Interviewer: The target is a tetratrico peptide repeat group 5 domain-containing protein from Selenomonadales.

Target sequence: MAASPQIINRLACQDKDGIIQYLTAAGQVQDNAAAQNQWFDDMNRVRQTLPMVLNLDELLAICEAVLTAYPKANNALFQRAIILNDKGEYQDALTIINQIYPLMTGGKKPALFLKVQLLKCLGAPVSEINDVLTELEGLG

Starting nanobody, numbered sequentially: QVQLVESGGGLVQAGGSLRLSCAASGFTLYFHRVYWYRQAPGKEREWVAAIDVFYDETEYADSVKGRFTISRDNAKNTVYLQMNSLKPEDTAVYYCYVNYREKYWGQGTQVTVSA

In silico complex, binder last:
Amino acid sequence: MAASPQIINRLACQDKDGIIQYLTAAGQVQDNAAAQNQWFDDMNRVRQTLPMVLNLDELLAICEAVLTAYPKANNALFQRAIILNDKGEYQDALTIINQIYPLMTGGKKPALFLKVQLLKCLGAPVSEINDVLTELEGLG
Amino acid sequence: QVQLVESGGGLVQAGGSLRLSCAASGFTLYFHRVYWYRQAPGKEREWVAAIDVFYDETEYADSVKGRFTISRDNAKNTVYLQMNSLKPEDTAVYYCYVNYREKYWGQGTQVTVSA
């Protein structure tokens, strides 16, 4: 899914403050699946340009602002887990994935791919990693 | 510790095929854009192909379009470059590259295409 024009244009202009303001507000639009999917994609696209406009801490702060308003926002928790993994905070990321995974109605495959890598980084037993890979295969 | 490891290079006759692999450890490729670059002797490093792994969206340089295919195996945390109809001008060291916290390059794998 393409990034929104708000993100595309602001990245091109290196408008850091505009990106932060937009994503913080857009992330708080709850009860609108299309808006949440677009916010998730916009966060992915901004993260792919790091550190050109934003750094990891600034991106994390967006997630924290959304979670302050909506502590159970699954998309913000998932983005937080991705960012924590990128920062090397593997156990904290894994804790989030384990908490949100049973509640997810979509995006289960991406969550399990992240979990496999987190378990590898944490030195988990091969049997535990293989169990997650088996579950991934079951999701088709 | 973040690593990218390329493999699959070698010597091949013109018209032949090779498949390169880029395996990542220390992070998941799934949420990132992965690039293949190549550098021939005496030339600047040039972009070859890219994949946005999450969206499975691919792009190719004009010089390889139709001959090279980039793909992924998310369970193995690996990206591939299938190179068909190889030409002597494809001879180069091939590198995979990701920019997520900082620039990460693999060590490269040599591809040599003989006439």
């Amino acid at each position: 899914m393409a990034a929104s024009p708000q993100i595309i244009n602001r990245l091109a202009c290196q408008d850091k403050d505009g990106i932060i303001q937009y994503l913080t507000a857009a992330g708080q639009v709850q009860d609108n699946a299309a808006a949440q999917n677009q916010w998730f994609d916009d966060m992915n696209r901004v993260r792919q340009t790091l550190p050109m406009v934003l750094n990891l801490d600034e991106l994390l702060a967006i997630c924290e602002a959304v979670l302050t308003a909506y502590p159970k926002a699954n998309n913000a928790l998932f983005q937080r887990a991705i960012i924590l993994n990128d920062k090397g905070e593997y156990q904290d990321a894994l804790t989030i994935i384990n908490q949100i995974y049973p509640l997810m109605t979509g995006g289960k495959k991406p969550a399990l791919f992240l979990k496999v890598q987190l378990l590898k980084c944490l030195g988990a037993p091969v049997s535990e990693i293989n169990d997650v890979l088996t579950e991934l295969e079951g999701l088709g | 510790q973040v690593q990218l490891v390329e493999s699959g290079g070698g010597l091949v006759q013109a018209g032949g095929s090779l498949r390169l692999s880029c395996a990542a450890s220390g992070f998941t490729l799934y949420f990132h854009r992965v690039y293949w670059y190549r550098q021939a002797p005496g030339k600047e490093r040039e972009w070859v192909a890219a994949i946005d792994v999450f969206y499975d969206e691919t792009e190719y340089a004009d010089s390889v379009k139709g001959r090279f295919t980039i793909s992924r195996d998310n369970a193995k945390n690996t990206v591939y470059l299938q190179m068909n109809s190889l030409k002597p001008e494809d001879t180069a060291v091939y590198y995979c590259y990701v920019n997520y916290r900082e620039k990460y390059w693999g060590q490269g794998t040599q591809v040599t295409v003989s006439a």

Designer: All structures and outcomes here are model predictions, untested by experiment.

Interviewer: What does R33I do in the nanobody's CDR1?

Designer: It is predicted to weaken binding. Arg33 has no stable target contact, yet the variant cannot be placed reliably, so the contacts don't explain the loss. The starting design remains the baseline.

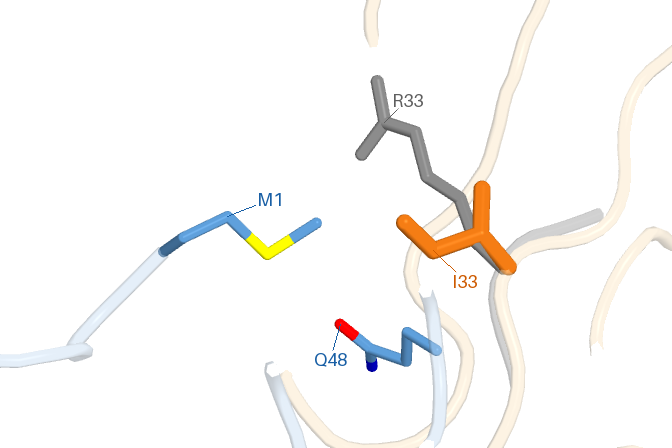
R33I near target Met1 and Gln48, with the old side chain gray, the new one orange and target residues blue. Each close-up shows one of several predicted models, with close polar atoms joined by dashes; the text goes by what most predictions agree on, which may be fewer bonds.

Interviewer: And Y30D, in the same loop?

Designer: Predicted binding is greatly reduced. Tyr30 rests against target Pro110 and Phe113, while the aspartate variant finds no convincing pose. A charge probably suits this nonpolar patch poorly.

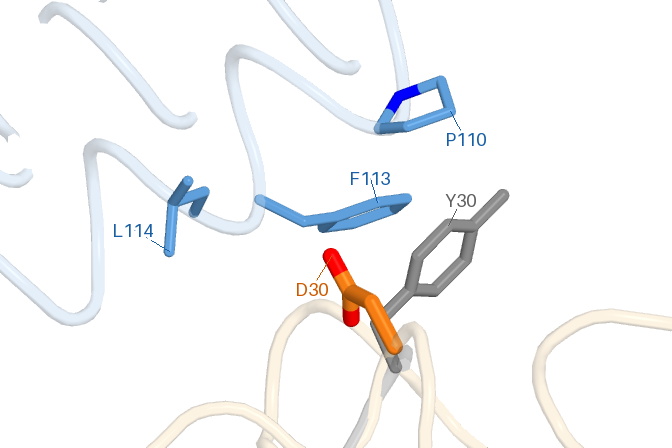
Y30D overlaid on the baseline pose, beside target Pro110, Phe113 and Leu114.

Interviewer: What about G26S and F31N in CDR1, with R101Q in CDR3?

Designer: The modelled interface deteriorates sharply, leaving no reliable pose. In the baseline, Gly26's backbone hydrogen-bonds to target Tyr90, Phe31 nestles among target Phe78, Ile82, Pro110 and Leu114, and Arg101 contacts target Leu56 and Asp86. Losing Phe31's hydrophobic ring is a plausible cause, but this step cannot separate the mutations.

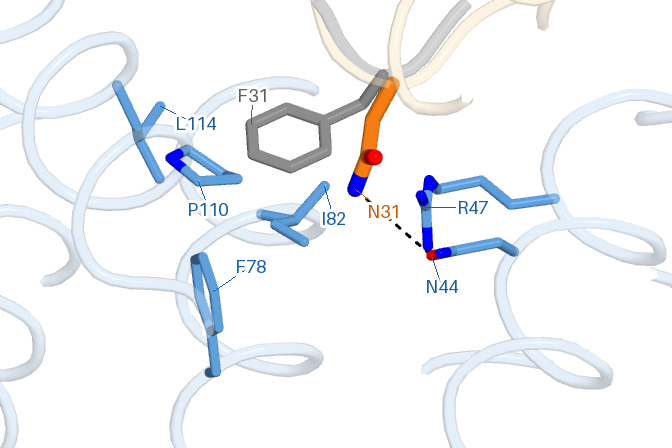
F31N among target Phe78, Ile82, Pro110 and Leu114.

Interviewer: How does Y55V fare in CDR2?

Designer: It is expected to hurt badly, and its placement is uncertain. Tyr55 lies against target Met1, Asp41 and Arg45 and hydrogen-bonds to Asp41 and Asn44. Valine offers neither that reach nor a hydroxyl.

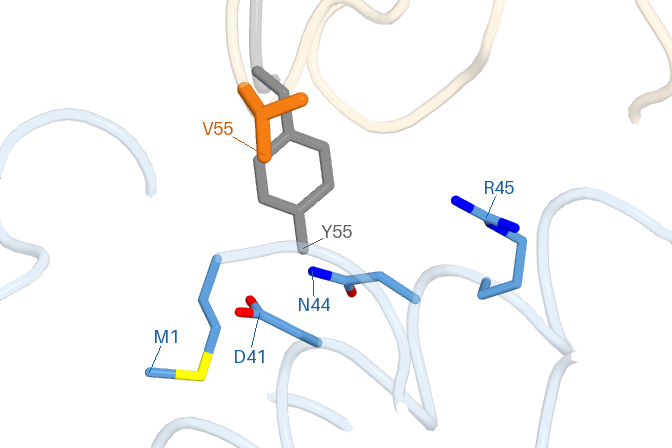
Y55V beside target Met1, Asp41, Asn44 and Arg45.

Interviewer: Suppose H32N in CDR1 comes with N99L and Y100R in CDR3.

Designer: Predicted binding is essentially unchanged, so the baseline stays. Leu99 packs against target Leu50, Pro51 and Met52, where asparagine made only glancing contacts. Arg100 adds a salt bridge to target Asp86. However, Arg101 stops packing there, and Asn32 loses histidine's faint contacts. Gains and losses may cancel.

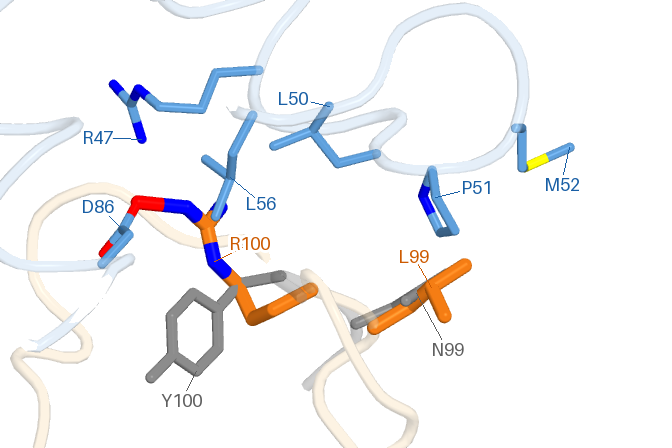
Y100R and N99L near target Leu50, Pro51, Met52 and Asp86.

Interviewer: What about G26A alone?

Designer: The variant is predicted to bind about equally well and is not kept. Alanine grazes target Tyr90 and Cys121, without glycine's backbone bond to Tyr90. Binder Asn77 loses its hydrogen bond to target Gln117, while binder Tyr100 gains one to target Asn85's backbone.

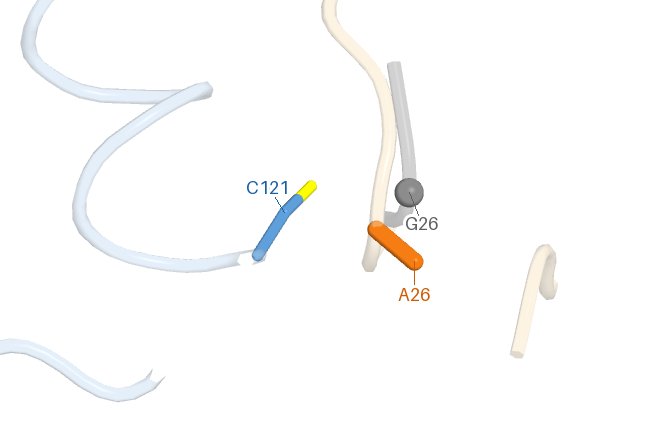
G26A beside target Cys121.

Interviewer: And G26N and F31H, together with D52T in CDR2?

Designer: That combination is predicted to weaken binding greatly, with no dependable pose. It puts a more polar ring at Phe31's hydrophobic site, alters Gly26, and removes Asp52, which forms a salt bridge with target Arg45 and a hydrogen bond with Gln48. No single mutation can be blamed.

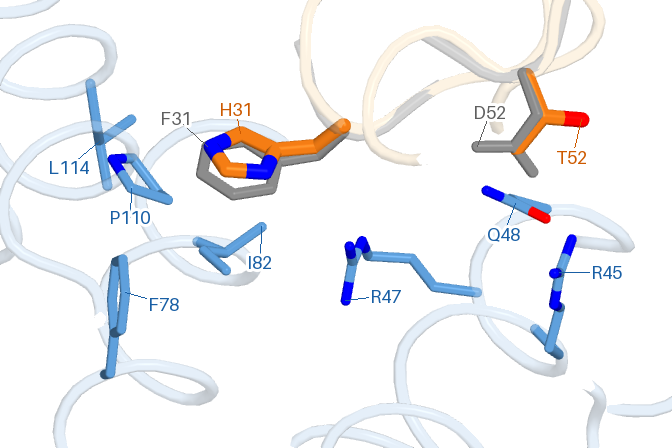
F31H and D52T overlaid on the baseline pose, near target Arg45, Gln48, Phe78 and Ile82.

Interviewer: What happens with Y30V?

Designer: Predicted binding holds level, and the baseline stands. Valine keeps tyrosine's packing against target Pro110 and Phe113. Binder Thr28 gains contact with target Leu114, though hydrogen bonds to target Tyr90 and Gln117 disappear. Given the aspartate result, nonpolar character seems to matter more here than a ring.

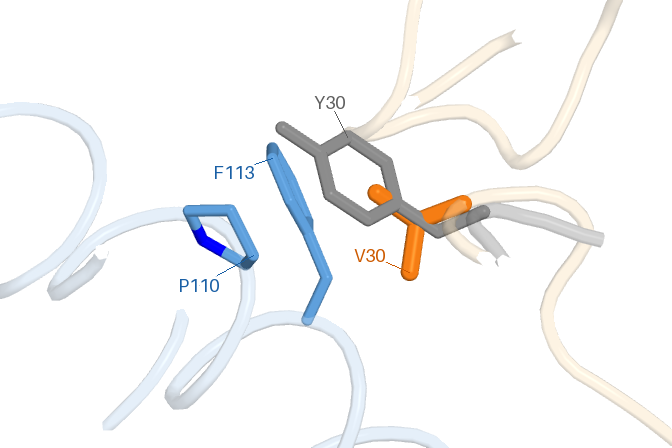
Y30V against target Pro110 and Phe113.

Interviewer: And Y55L?

Designer: The variant is predicted to bind far worse and has no settled pose. Leucine is longer than valine, but it too lacks the flat ring and hydroxyl that tyrosine presents around target Asp41, Asn44 and Arg45. Hydrophobicity alone appears insufficient.

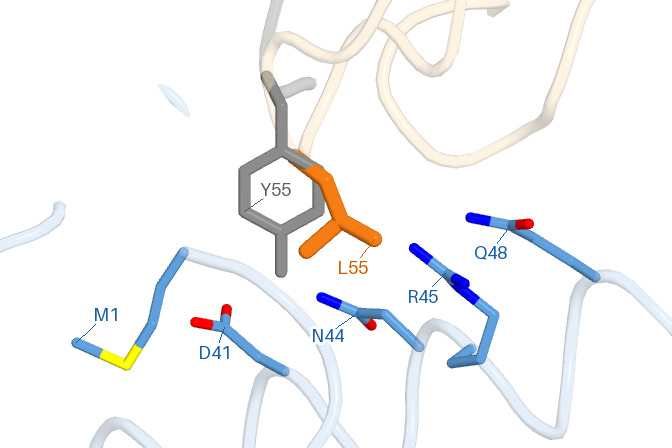
Y55L near target Asp41, Asn44 and Arg45.

Interviewer: What does D52N do?

Designer: The modelled interface improves, making this the baseline. Asparagine gives up the salt bridge to target Arg45 but keeps the hydrogen bond to Gln48. Binder Phe31's backbone and Arg33 now also engage Gln48, and binder Tyr35 reaches target Leu50, although Tyr55 leaves target Met1. A neutral amide may let the loops settle closer.

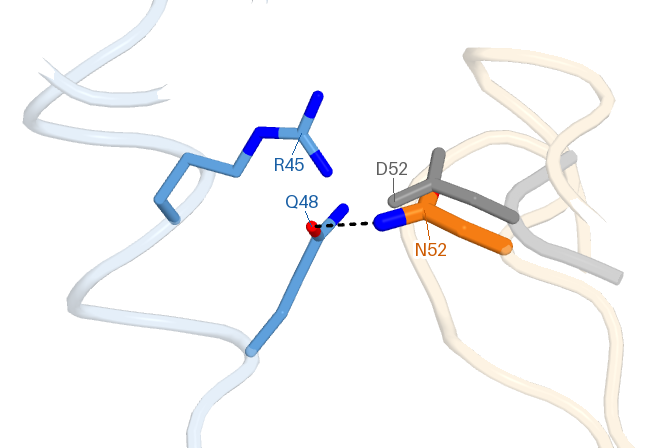
D52N beside target Arg45 and Gln48.

Interviewer: How about R101Q by itself?

Designer: It is expected to help, and it is carried forward. Arginine contacts target Asp86 and Lys87, whereas glutamine lies against Leu56. Binder Phe54 also packs against target Phe40. Removing a positive charge beside Lys87 may contribute.

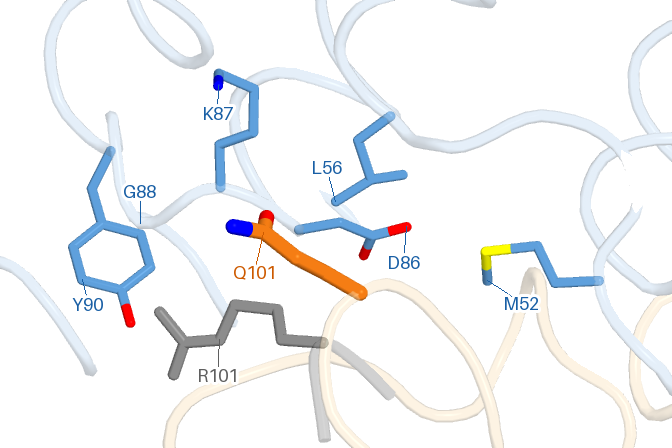
R101Q near target Leu56, Asp86 and Lys87.

Interviewer: What follows from F31W?

Designer: Predicted binding is reduced, so Phe31 stays. Tryptophan adds target Phe40 and Asn44 but loses Leu114 and a backbone hydrogen bond to Arg47. Despite new contacts elsewhere, binder Gly26, Thr28 and His32 lose theirs with target Tyr90, Gln117 and Asp86, respectively. The larger ring probably displaces CDR1.

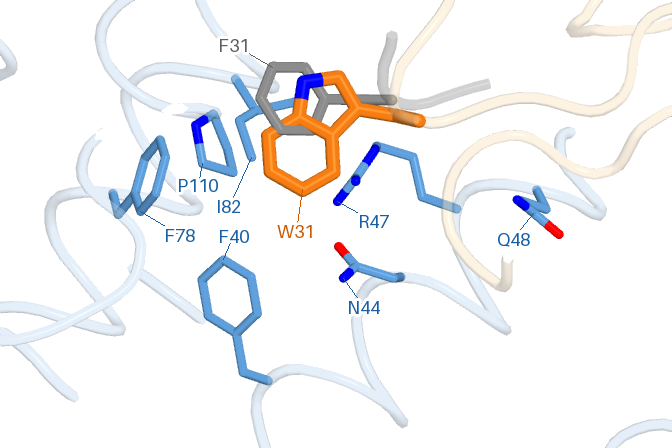
F31W among target Phe40, Asn44, Phe78 and Ile82.

Interviewer: And Y100N?

Designer: It is predicted to strengthen binding greatly and joins the baseline. Tyrosine packs against target Leu56 and Asp86, which asparagine merely brushes. Binder Gln101 gains a hydrogen bond to Leu56's backbone, while Phe54 loses target Pro110. Less bulk may help CDR3 settle, though the contacts hardly explain so large a gain.

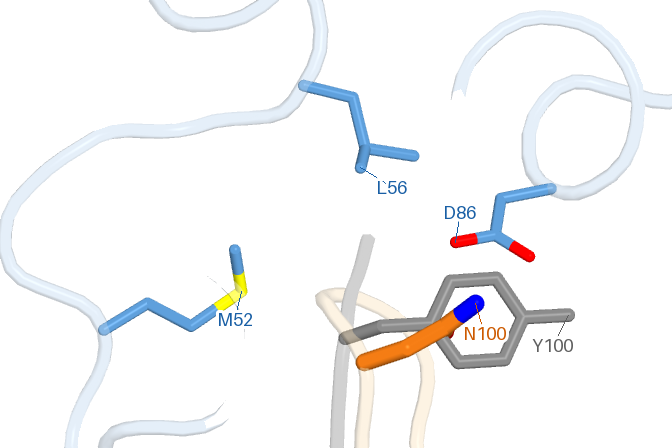
Y100N near target Met52, Leu56 and Asp86.

Interviewer: What about F31I?

Designer: The modelled interface deteriorates severely, and no trustworthy pose emerges. Isoleucine is hydrophobic, but its branched shape probably cannot fill phenylalanine's place among target Phe78, Ile82, Pro110 and Leu114. Phe31 stays.

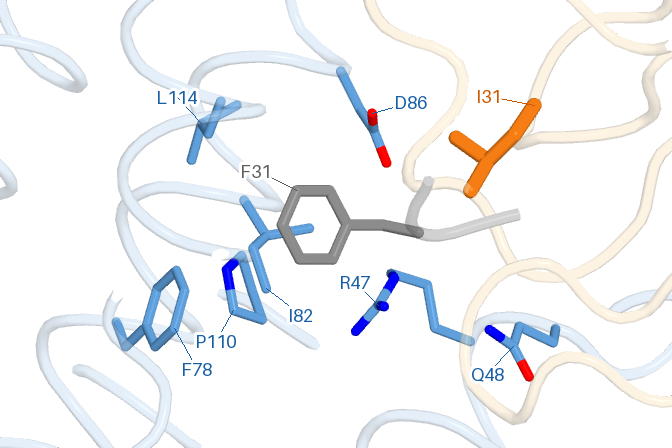
F31I overlaid on the baseline pose, among target Phe78, Ile82, Pro110 and Leu114.

Interviewer: How does a step combining F27L, R33I and N99R fare?

Designer: Predicted binding is improved, and all three enter the baseline. Leu27 packs against target Asp86, which phenylalanine only skimmed, and Ile33 keeps arginine's contact with target Gln48. Arg99 trades asparagine's packing on target Leu50 for a hydrogen bond to its backbone and contact with Pro51. Binder Gly26 and Thr28 gain hydrogen bonds to target Asn85, while Tyr35 leaves Leu50. No mutation earns individual credit, and R33I alone was expected to hurt the starting design, so context may matter.

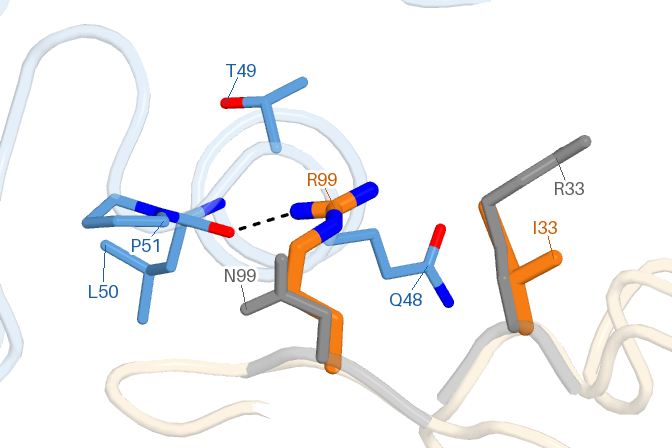
N99R and R33I beside target Gln48, Leu50 and Pro51.

Interviewer: And G26M with F54N and Y55F?

Designer: This variant is predicted to bind worse and is dropped. Met26 reaches target Tyr90 and Cys121, but CDR1 loses its bonds to target Asn85 and Leu27's packing. Asn54 exchanges contact with target Phe40 for a hydrogen bond to Asn44. Phe55 preserves tyrosine's packing without its hydrogen bonds to target Asp41 and Asn44. Any of these could contribute.

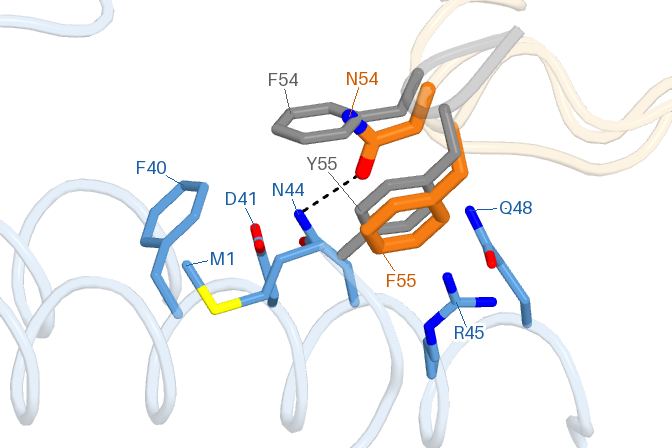
Y55F and F54N near target Phe40, Asp41, Asn44 and Arg45.

Interviewer: Which design comes out best overall?

Designer: The one carrying F27L, R33I, D52N, N99R, Y100N and R101Q. It has a confidently modelled interface and is predicted to bind far better than the start.

Its sequence: QVQLVESGGGLVQAGGSLRLSCAASGLTLYFHIVYWYRQAPGKEREWVAAINVFYDETEYADSVKGRFTISRDNAKNTVYLQMNSLKPEDTAVYYCYVRNQEKYWGQGTQVTVSA

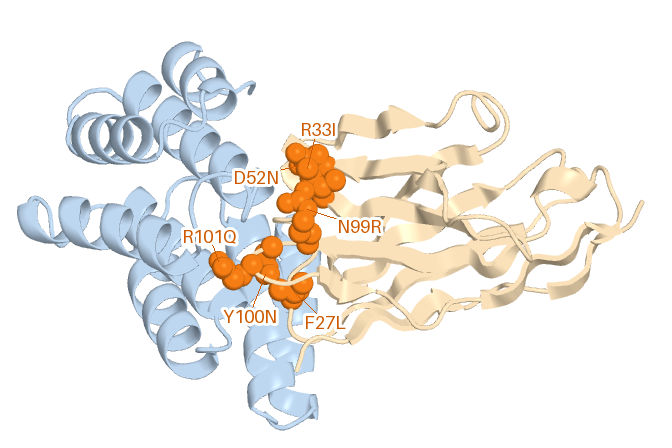
The final complex, with the target pale blue, the binder pale orange and the mutated side chains as orange spheres.

Interviewer: What does this target want from a binder?

Designer: The predictions favor phenylalanine at binder position 31, against the hydrophobic helical surface around target Phe78 and Ile82, and tyrosine at 55, combining packing with hydrogen bonds to target Asp41 and Asn44. Position 30 accepts tyrosine or valine against target Pro110 and Phe113. Neutral amides are favored at 52, beside target Gln48, and at 100 and 101, near target Leu56. Leu27, Ile33 and Arg99 are supported only as a group.

The predictions argue against aspartate at 30, tryptophan or isoleucine at 31, and valine or leucine at 55. They also caution against chasing salt bridges, since adding one at 100 alongside other mutations brings no net gain, and the design fares better without the one at 52.